# Covering a Strand Edge and a Hydrophobic Sheet on an AraC Family Domain

An exposed β-strand edge needs hydrogen-bond partners, while the nonpolar face beside it needs side chains of complementary shape. A site on an AraC family ligand binding domain-containing protein from Gammaproteobacteria poses both problems to a 79-residue minibinder. All structures and binding outcomes described here are computed, and none is measured.

Target sequence: YPFDLEFIAGLTQCEKGNYLDSIVDRQQGMHGYMLQLTTFGRGSVFDGKHDFTAHRGQLLLFTPNAVQHYHRHPESQYWHYKWVYFLPNPK

Starting binder sequence: ENVFVLDLGIDDDDDEYEFFLSFIDLLKRIARNNDKSARRQLIKLKKEAKKKGKSKVYPIVSFVISTFGFPLDDDFLEQ

Backbone model:
Amino acid sequence: YPFDLEFIAGLTQCEKGNYLDSIVDRQQGMHGYMLQLTTFGRGSVFDGKHDFTAHRGQLLLFTPNAVQHYHRHPESQYWHYKWVYFLPNPK
Amino acid sequence: ENVFVLDLGIDDDDDEYEFFLSFIDLLKRIARNNDKSARRQLIKLKKEAKKKGKSKVYPIVSFVISTFGFPLDDDFLEQ
């Protein structure tokens, strides 16, 4: 597996009109956990019931199989977030 | 199957936001370069979060580290 370290981490810098300015739409979610910390701008994020605005300093945890639907907030020029993806602990 | 939200606070001297940024940056260094210095710093960061009562980030940092497939020195030094 490419994840023998059990995690990957990165930074996504959405800006209106750049190649990252798209909708993430994973209706089945992912097998692991995703932590996202908004560092600049605003995101629009589905929390399972409603869309909600992610601001700088807000940390989001997507649990396994949670729906992932999010994008840059339309009224924000930017949405930057740092993230960690990690797998459930093997038993 | 839910999304959970936690506000870390960004304007306090003791805010947990800066602490969590350091955590993610260490994880990036470990993932990209298998950086042994970053592994040592991660152990120190976890201990500092507990000692300084970072009640928001400590459970998260502890949980993430618990999913790793490799031991950390402080978990084995008590043996």
């Amino acid at each position: 597996y490419p994840f023998d370290l059990e995690f990957i981490a990165g930074l996504t810098q959405c800006e209106k009109g750049n190649y990252l300015d798209s909708i993430v739409d994973r209706q089945q979610g992912m097998h692991g956990y995703m932590l996202q910390l908004t560092t600049f701008g605003r995101g629009s994020v589905f929390d399972g019931k409603h869309d909600f605005t992610a601001h700088r300093g807000q940390l989001l945890l997507f649990t396994p199989n949670a729906v992932q639907h999010y994008h840059r907030h339309p009224e924000s020029q930017y949405w930057h977030y740092k993230w960690v993806y990690f797998l459930p602990n093997p038993k | 199957e839910n999304v959970f939200v936690l506000d870390l606070g960004i304007d306090d001297d003791d805010d947990e936001y800066e602490f969590f940024l350091s955590f993610i940056d260490l994880l990036k260094r470990i993932a990209r370069n298998n950086d042994k210095s970053a592994r040592r710093q991660l152990i120190k960061l976890k201990k500092e979060a507990k000692k300084k009562g970072k009640s928001k980030v400590y459970p998260i940092v502890s949980f993430v580290i618990s999913t790793f497939g490799f031991p950390l020195d402080d978990d084995f030094l008590e043996q």

The binder's first strand and the following loop pair with the backbone of target Gly57, Leu59, Leu61 and Thr63. Its first and third helices cover target Phe7, Leu35, Leu37, Val84 and Phe86. Every mutation is in the binder, and each candidate is made from and compared with the running best, initially the starting design.

## 1. Positions 9, 21 and 68

The first candidate changes glycine 9 to isoleucine, leucine 21 to valine and phenylalanine 68 to isoleucine. The loop glycine grazes target Gly57, the first-helix leucine meets target Leu37 and Lys82, and the third-helix phenylalanine rests on target Phe7.

It outperforms the start in silico and becomes the running best. Ile9 lies against target Arg56 and Gly57, Val21 keeps only Lys82, and Ile68 adds target Phe86. Binder Asp14 gains a salt bridge to Arg56. Better packing at the loop and third helix may explain the gain, although no mutation is isolated.

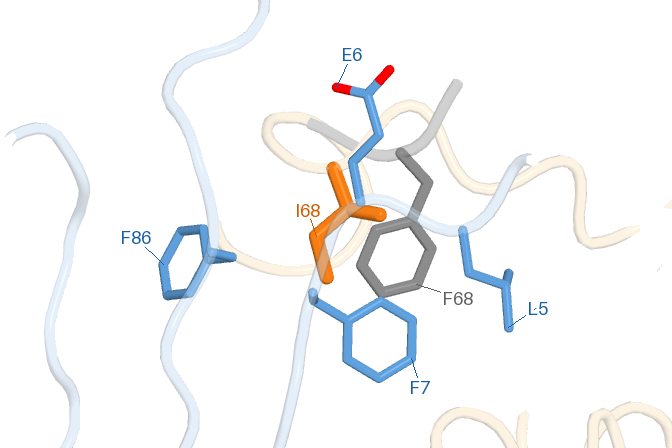
Phenylalanine 68 to isoleucine near target Phe7 and Phe86, with the old side chain gray, the new one orange and target residues blue. Dashes in these pictures mark polar contacts in a single prediction; the text goes by what most predictions agree on, which may be fewer bonds.

## 2. Positions 7, 8 and 9

The mutations are aspartate 7 to serine, leucine 8 to phenylalanine and isoleucine 9 to glutamate. On the target, the aspartate hydrogen-bonds to His55, the leucine contacts Gly57 and Leu59, and the isoleucine covers Arg56 and Gly57.

The calculation disfavors this candidate. Ser7 bonds to target Gln58 and Phe8 adds target Leu37, but Glu9 finds no lasting partner and the salt bridge to target Arg56 disappears. Losing the contacts around that arginine plausibly outweighs the additions.

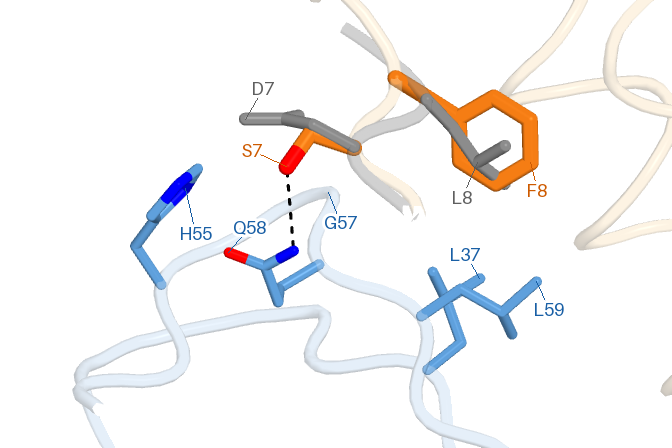
Leucine 8 to phenylalanine and aspartate 7 to serine, with target Leu37, His55, Gln58 and Leu59.

## 3. Positions 27 and 63

Leucine 27 to phenylalanine alters a first-helix contact with target Phe7 and Val84, while phenylalanine 63 to leucine alters a third-helix contact with target Tyr33 and Phe86.

Together they are predicted to impair binding severely. Phe27 keeps the same partners, whereas Leu63 loses both. Leucine may be too short to reach the target's rings, though crowding at position 27 could contribute.

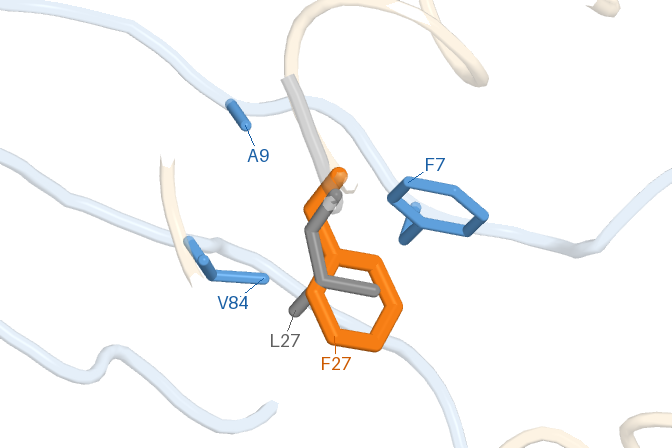
Leucine 27 to phenylalanine beside target Phe7, Ala9 and Val84.

## 4. Positions 3 and 20

This candidate combines valine 3 to isoleucine with phenylalanine 20 to asparagine. The strand valine touches target Asp47 and Phe62, and the first-helix ring covers target Leu35 and Leu59.

It underperforms by a wide margin in silico, and the binder shifts. Asn20 meets target Leu37 and bonds to the Gly57 backbone, while Ile3 trades its packing for a backbone bond to target Thr63. Strand pairing with target Leu61 is lost. A polar amide seeking a partner may pull the binder askew, but the larger strand residue could also disturb it.

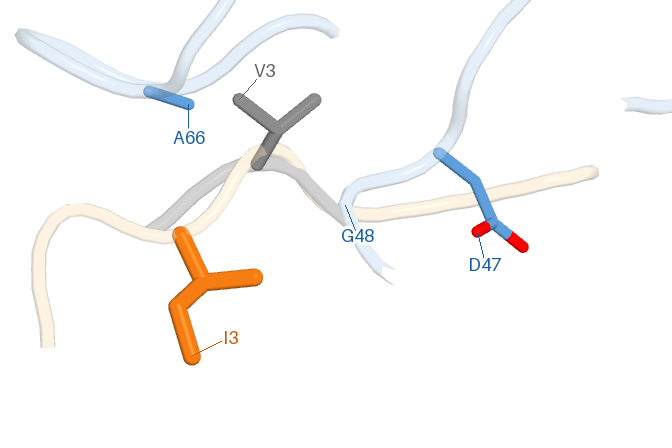
Valine 3 to isoleucine near target Asp47 and Ala66, with the old binder laid onto the new pose.

## 5. Positions 28 and 63

Lysine 28 to leucine accompanies phenylalanine 63 to valine. The first-helix lysine leans on target Ala9, and the phenylalanine on target Tyr33 and Phe86.

The pair is predicted to diminish binding. Leu28 adds target Gly10, but Val63 makes no stable contact, and binder Thr67 loses its backbone bond to target Asn89. As in candidate 3, removing the ring at position 63 is a likely cost.

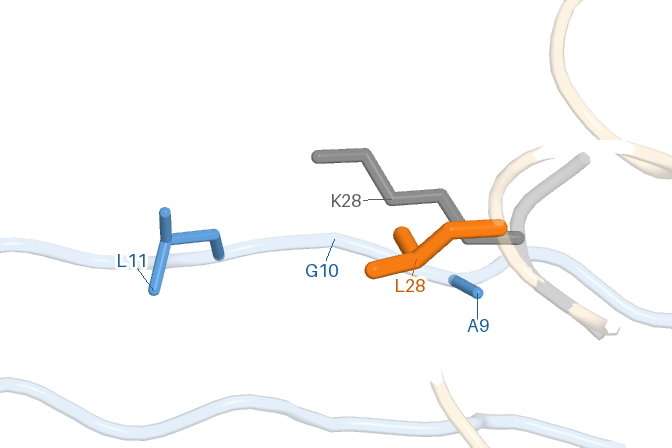
Lysine 28 to leucine beside target Ala9, Gly10 and Leu11.

## 6. Positions 24, 60 and 63

Three helical residues change: isoleucine 24 to aspartate, isoleucine 60 to alanine and phenylalanine 63 to tyrosine. On the target, the first touches Leu37, Lys82 and Val84, the second Leu59, and the third Tyr33 and Phe86.

The candidate is strongly disfavored by the calculation, which cannot place it reliably. Burying a carboxylate at position 24 is a plausible cause, perhaps compounded by the other mutations.

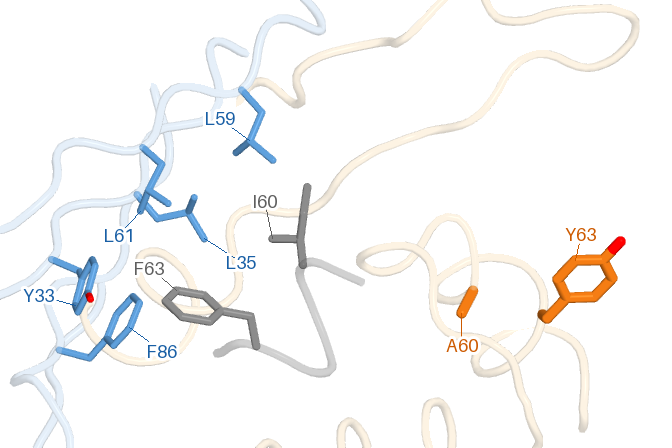
Phenylalanine 63 to tyrosine and isoleucine 60 to alanine, laid onto the earlier pose near target Tyr33, Leu59 and Phe86.

## 7. Positions 20 and 24

Phenylalanine 20 to alanine and isoleucine 24 to phenylalanine lie one helical turn apart. The old ring contacts target Leu35 and Leu59, and the isoleucine target Leu37, Lys82 and Val84.

The combination is predicted to improve binding and becomes the running best. Ala20 only brushes Leu37, but Phe24 spans target Leu35, Gln36, Leu37, Leu59, Lys82, Trp83 and Val84. A ring seems better centered on the sheet from position 24, and alanine may make room for it, though neither mutation is tested alone.

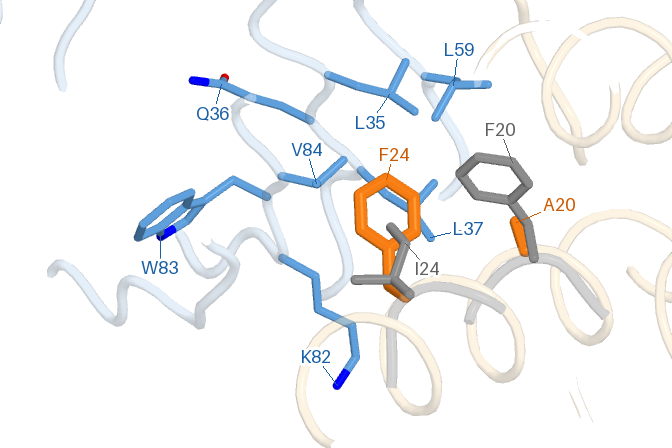
Isoleucine 24 to phenylalanine and phenylalanine 20 to alanine, with target Leu35, Leu37, Leu59, Lys82 and Val84.

## 8. Positions 2 and 31

The mutations are asparagine 2 to glutamate, where the backbone bonds to target Thr63, and alanine 31 to arginine, where the first helix touches target Phe7.

Predicted binding is essentially unchanged, so the running best stands. Glu2 preserves the backbone bonds, while Arg31 bonds to the Phe7 backbone and reaches target Ile8. These added contacts bring no evident benefit.

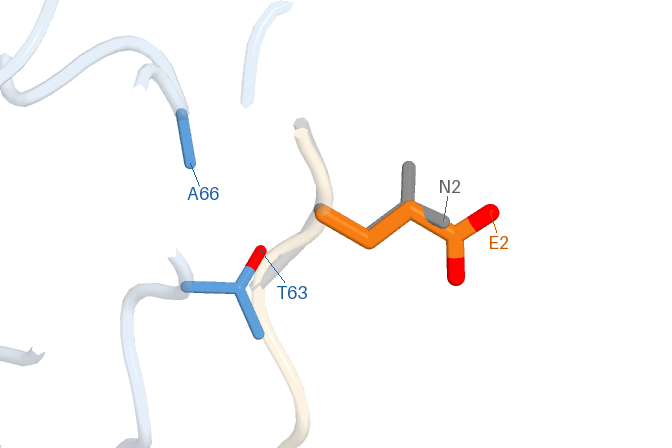
Asparagine 2 to glutamate beside target Thr63 and Ala66.

## 9. Positions 10, 31 and 48

Here alanine 31 to arginine, beside target Phe7, joins isoleucine 10 to lysine in the loop and glutamate 48 to lysine in the second helix. Neither of the latter positions has a persistent target contact.

This candidate underperforms in silico. Arg31 behaves as before and neither lysine engages the target, but binder Asp14 loses its salt bridge to target Arg56. Added positive charge, particularly at nearby position 10, may disturb that pair.

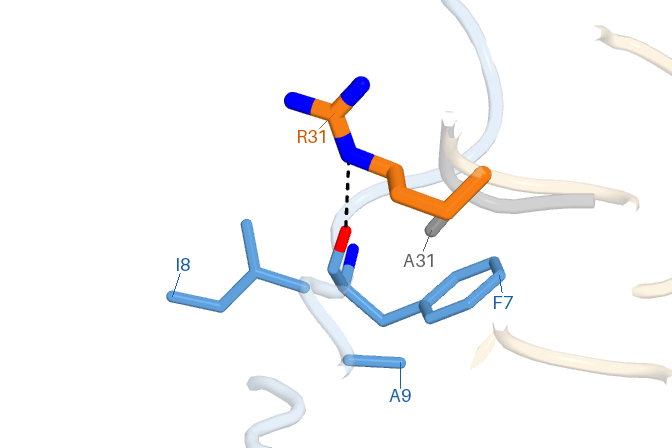
Alanine 31 to arginine with target Phe7, Ile8 and Ala9.

## 10. Positions 2 and 28

Asparagine 2 to glutamate, opposite target Thr63, is paired with lysine 28 to isoleucine. The lysine now only skims target Ala9, Gly10 and Leu11.

The calculation shows no clear preference. Glu2 keeps the backbone bonds and Ile28 settles against Ala9 and Gly10, suggesting that packing at this rim is worth little.

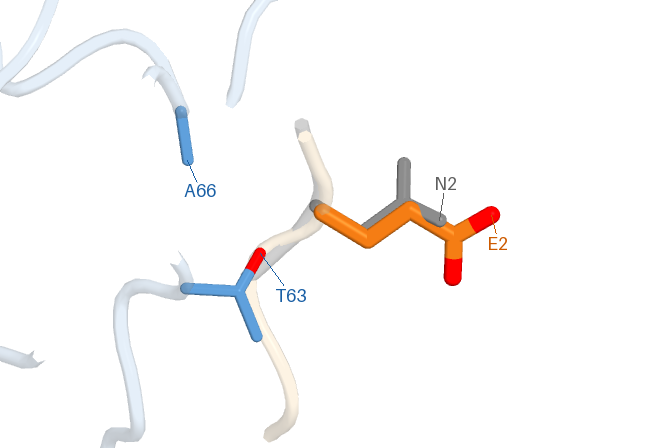
Asparagine 2 to glutamate near target Thr63 and Ala66.

## 11. Positions 14, 28 and 31

The first helix receives aspartate 14 to glutamate, lysine 28 to isoleucine and alanine 31 to arginine. The old residues respectively pair with target Arg56, graze target Ala9 through Leu11, and touch target Phe7.

In silico, the candidate roughly matches the running best. Glu14 retains the salt bridge, and Ile28 and Arg31 repeat their earlier contacts. Either acidic side chain apparently reaches Arg56.

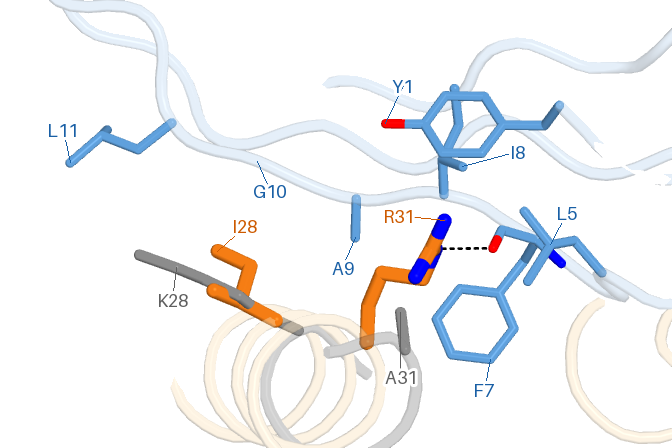
Alanine 31 to arginine and lysine 28 to isoleucine, with target Phe7, Ile8, Ala9 and Gly10.

## 12. Positions 1, 5 and 34

This candidate carries glutamate 1 to glutamine, valine 5 to glutamine and asparagine 34 to aspartate. On the target, the glutamate makes a backbone bond to Thr63, the valine touches Phe52 and Gln58, and the loop asparagine meets Phe3.

Little changes in predicted binding. Gln5 keeps Phe52 and hydrogen-bonds to Gln58, while Gln1 and Asp34 disengage. The lost contacts may be minor, or offset by the new bond.

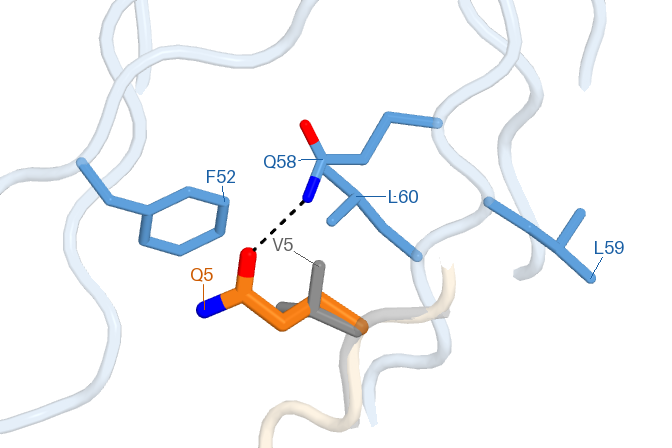
Valine 5 to glutamine beside target Phe52 and Gln58.

## 13. Positions 1 and 64

Glutamate 1 to serine changes the terminal residue bonded to target Thr63, and valine 64 to aspartate changes a third-helix contact with target Phe86.

The mutations are predicted to diminish binding sharply, and no dependable bound arrangement emerges. Since position 1 tolerates glutamine, a charge forced against Phe86 is the likelier cause.

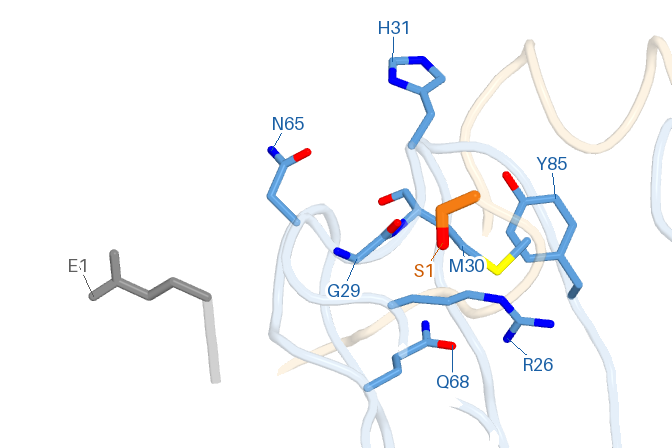
Glutamate 1 to serine, laid onto the earlier pose near target His31, Asn65 and Gln68.

## 14. Positions 34 and 70

Two loop residues change, asparagine 34 to valine and phenylalanine 70 to valine. The originals contact target Phe3 and Leu5, respectively.

The calculation heavily disfavors the candidate and leaves its placement uncertain. Candidate 12 loses the Phe3 contact harmlessly, which points toward binder Phe70, whose ring may support both interface and fold. A harmful effect of Val34 remains possible.

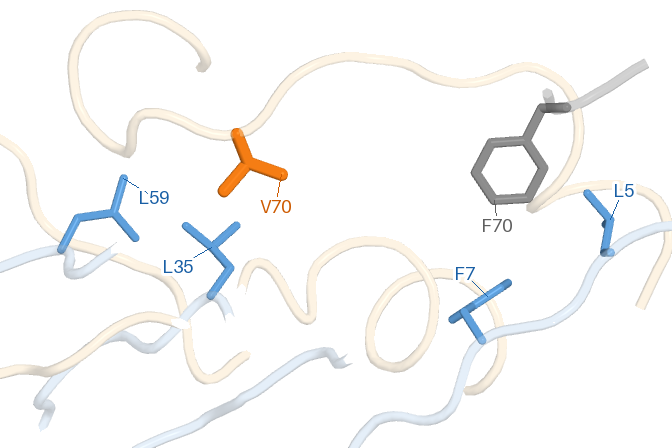
Phenylalanine 70 to valine, laid onto the earlier pose near target Leu5 and Phe7.

## 15. Positions 2 and 21

Asparagine 2 to aspartate comes with valine 21 to isoleucine. The asparagine's backbone pairs with target Thr63, and the valine lightly contacts target Leu37 and Lys82.

The result is about level with the running best in silico. Asp2 maintains the pairing, and Ile21 sits more firmly on both partners, perhaps redundantly because binder Phe24 already covers them.

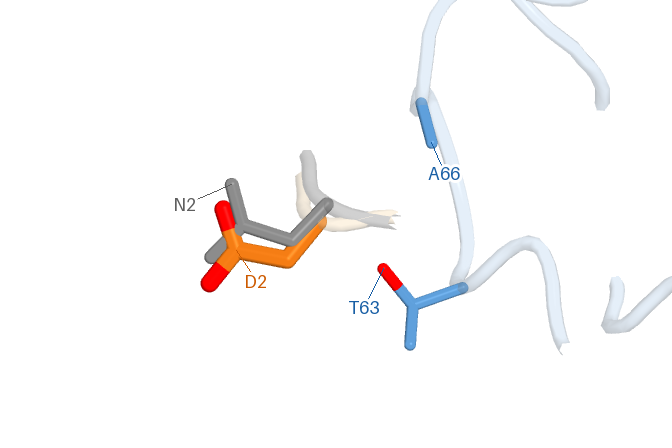
Asparagine 2 to aspartate beside target Thr63 and Ala66.

## 16. Positions 2 and 4

The strand receives asparagine 2 to arginine and phenylalanine 4 to isoleucine. These positions pair with target Thr63 and Leu61, respectively, and the ring lies against both.

The calculation neither favors nor disfavors the candidate appreciably. Arg2 adds target Ala66 and Ile4 loses Thr63, but the backbone bonds persist, which probably matters more.

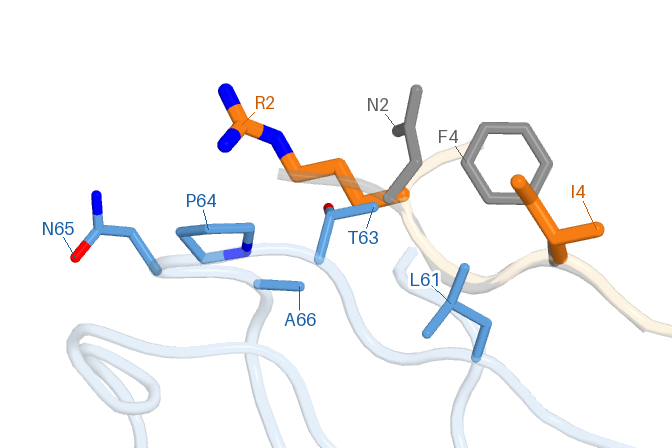
Asparagine 2 to arginine and phenylalanine 4 to isoleucine, with target Leu61, Thr63 and Ala66.

## What the predictions favor

Candidate 7 is the overall best and far outperforms the start in silico, with a confidently predicted interface. It carries glycine 9 to isoleucine, phenylalanine 20 to alanine, leucine 21 to valine, isoleucine 24 to phenylalanine and phenylalanine 68 to isoleucine.

Final binder sequence: ENVFVLDLIIDDDDDEYEFAVSFFDLLKRIARNNDKSARRQLIKLKKEAKKKGKSKVYPIVSFVISTIGFPLDDDFLEQ

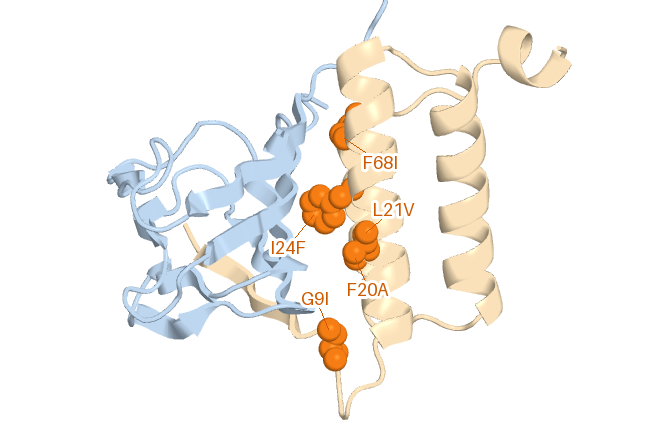
The final complex, with the target pale blue, the binder pale orange and side chains that differ from the start as orange spheres.

The predictions favor intact backbone pairing through binder positions 2, 4, 6 and 8, with considerable side-chain freedom at position 2. On the sheet face, they favor phenylalanine at 24, together with a small residue at 20, covering target Leu35, Leu37, Leu59 and Val84. Around target Leu5, Phe7, Tyr33 and Phe86, they favor the binder's nonpolar set of Phe63, Val64, Ile68 and Phe70. Target Arg56 appears best served by a hydrophobic residue at binder position 9 and an acid at 14, while extra contacts at 28 and 31 add little.

Because the mutations come in groups, the cautions are inferences. The calculations argue against charge at binder positions 24 and 64, smaller aliphatic residues in place of the rings at 63 and 70, and changes that break the strand pairing or the salt bridge to target Arg56.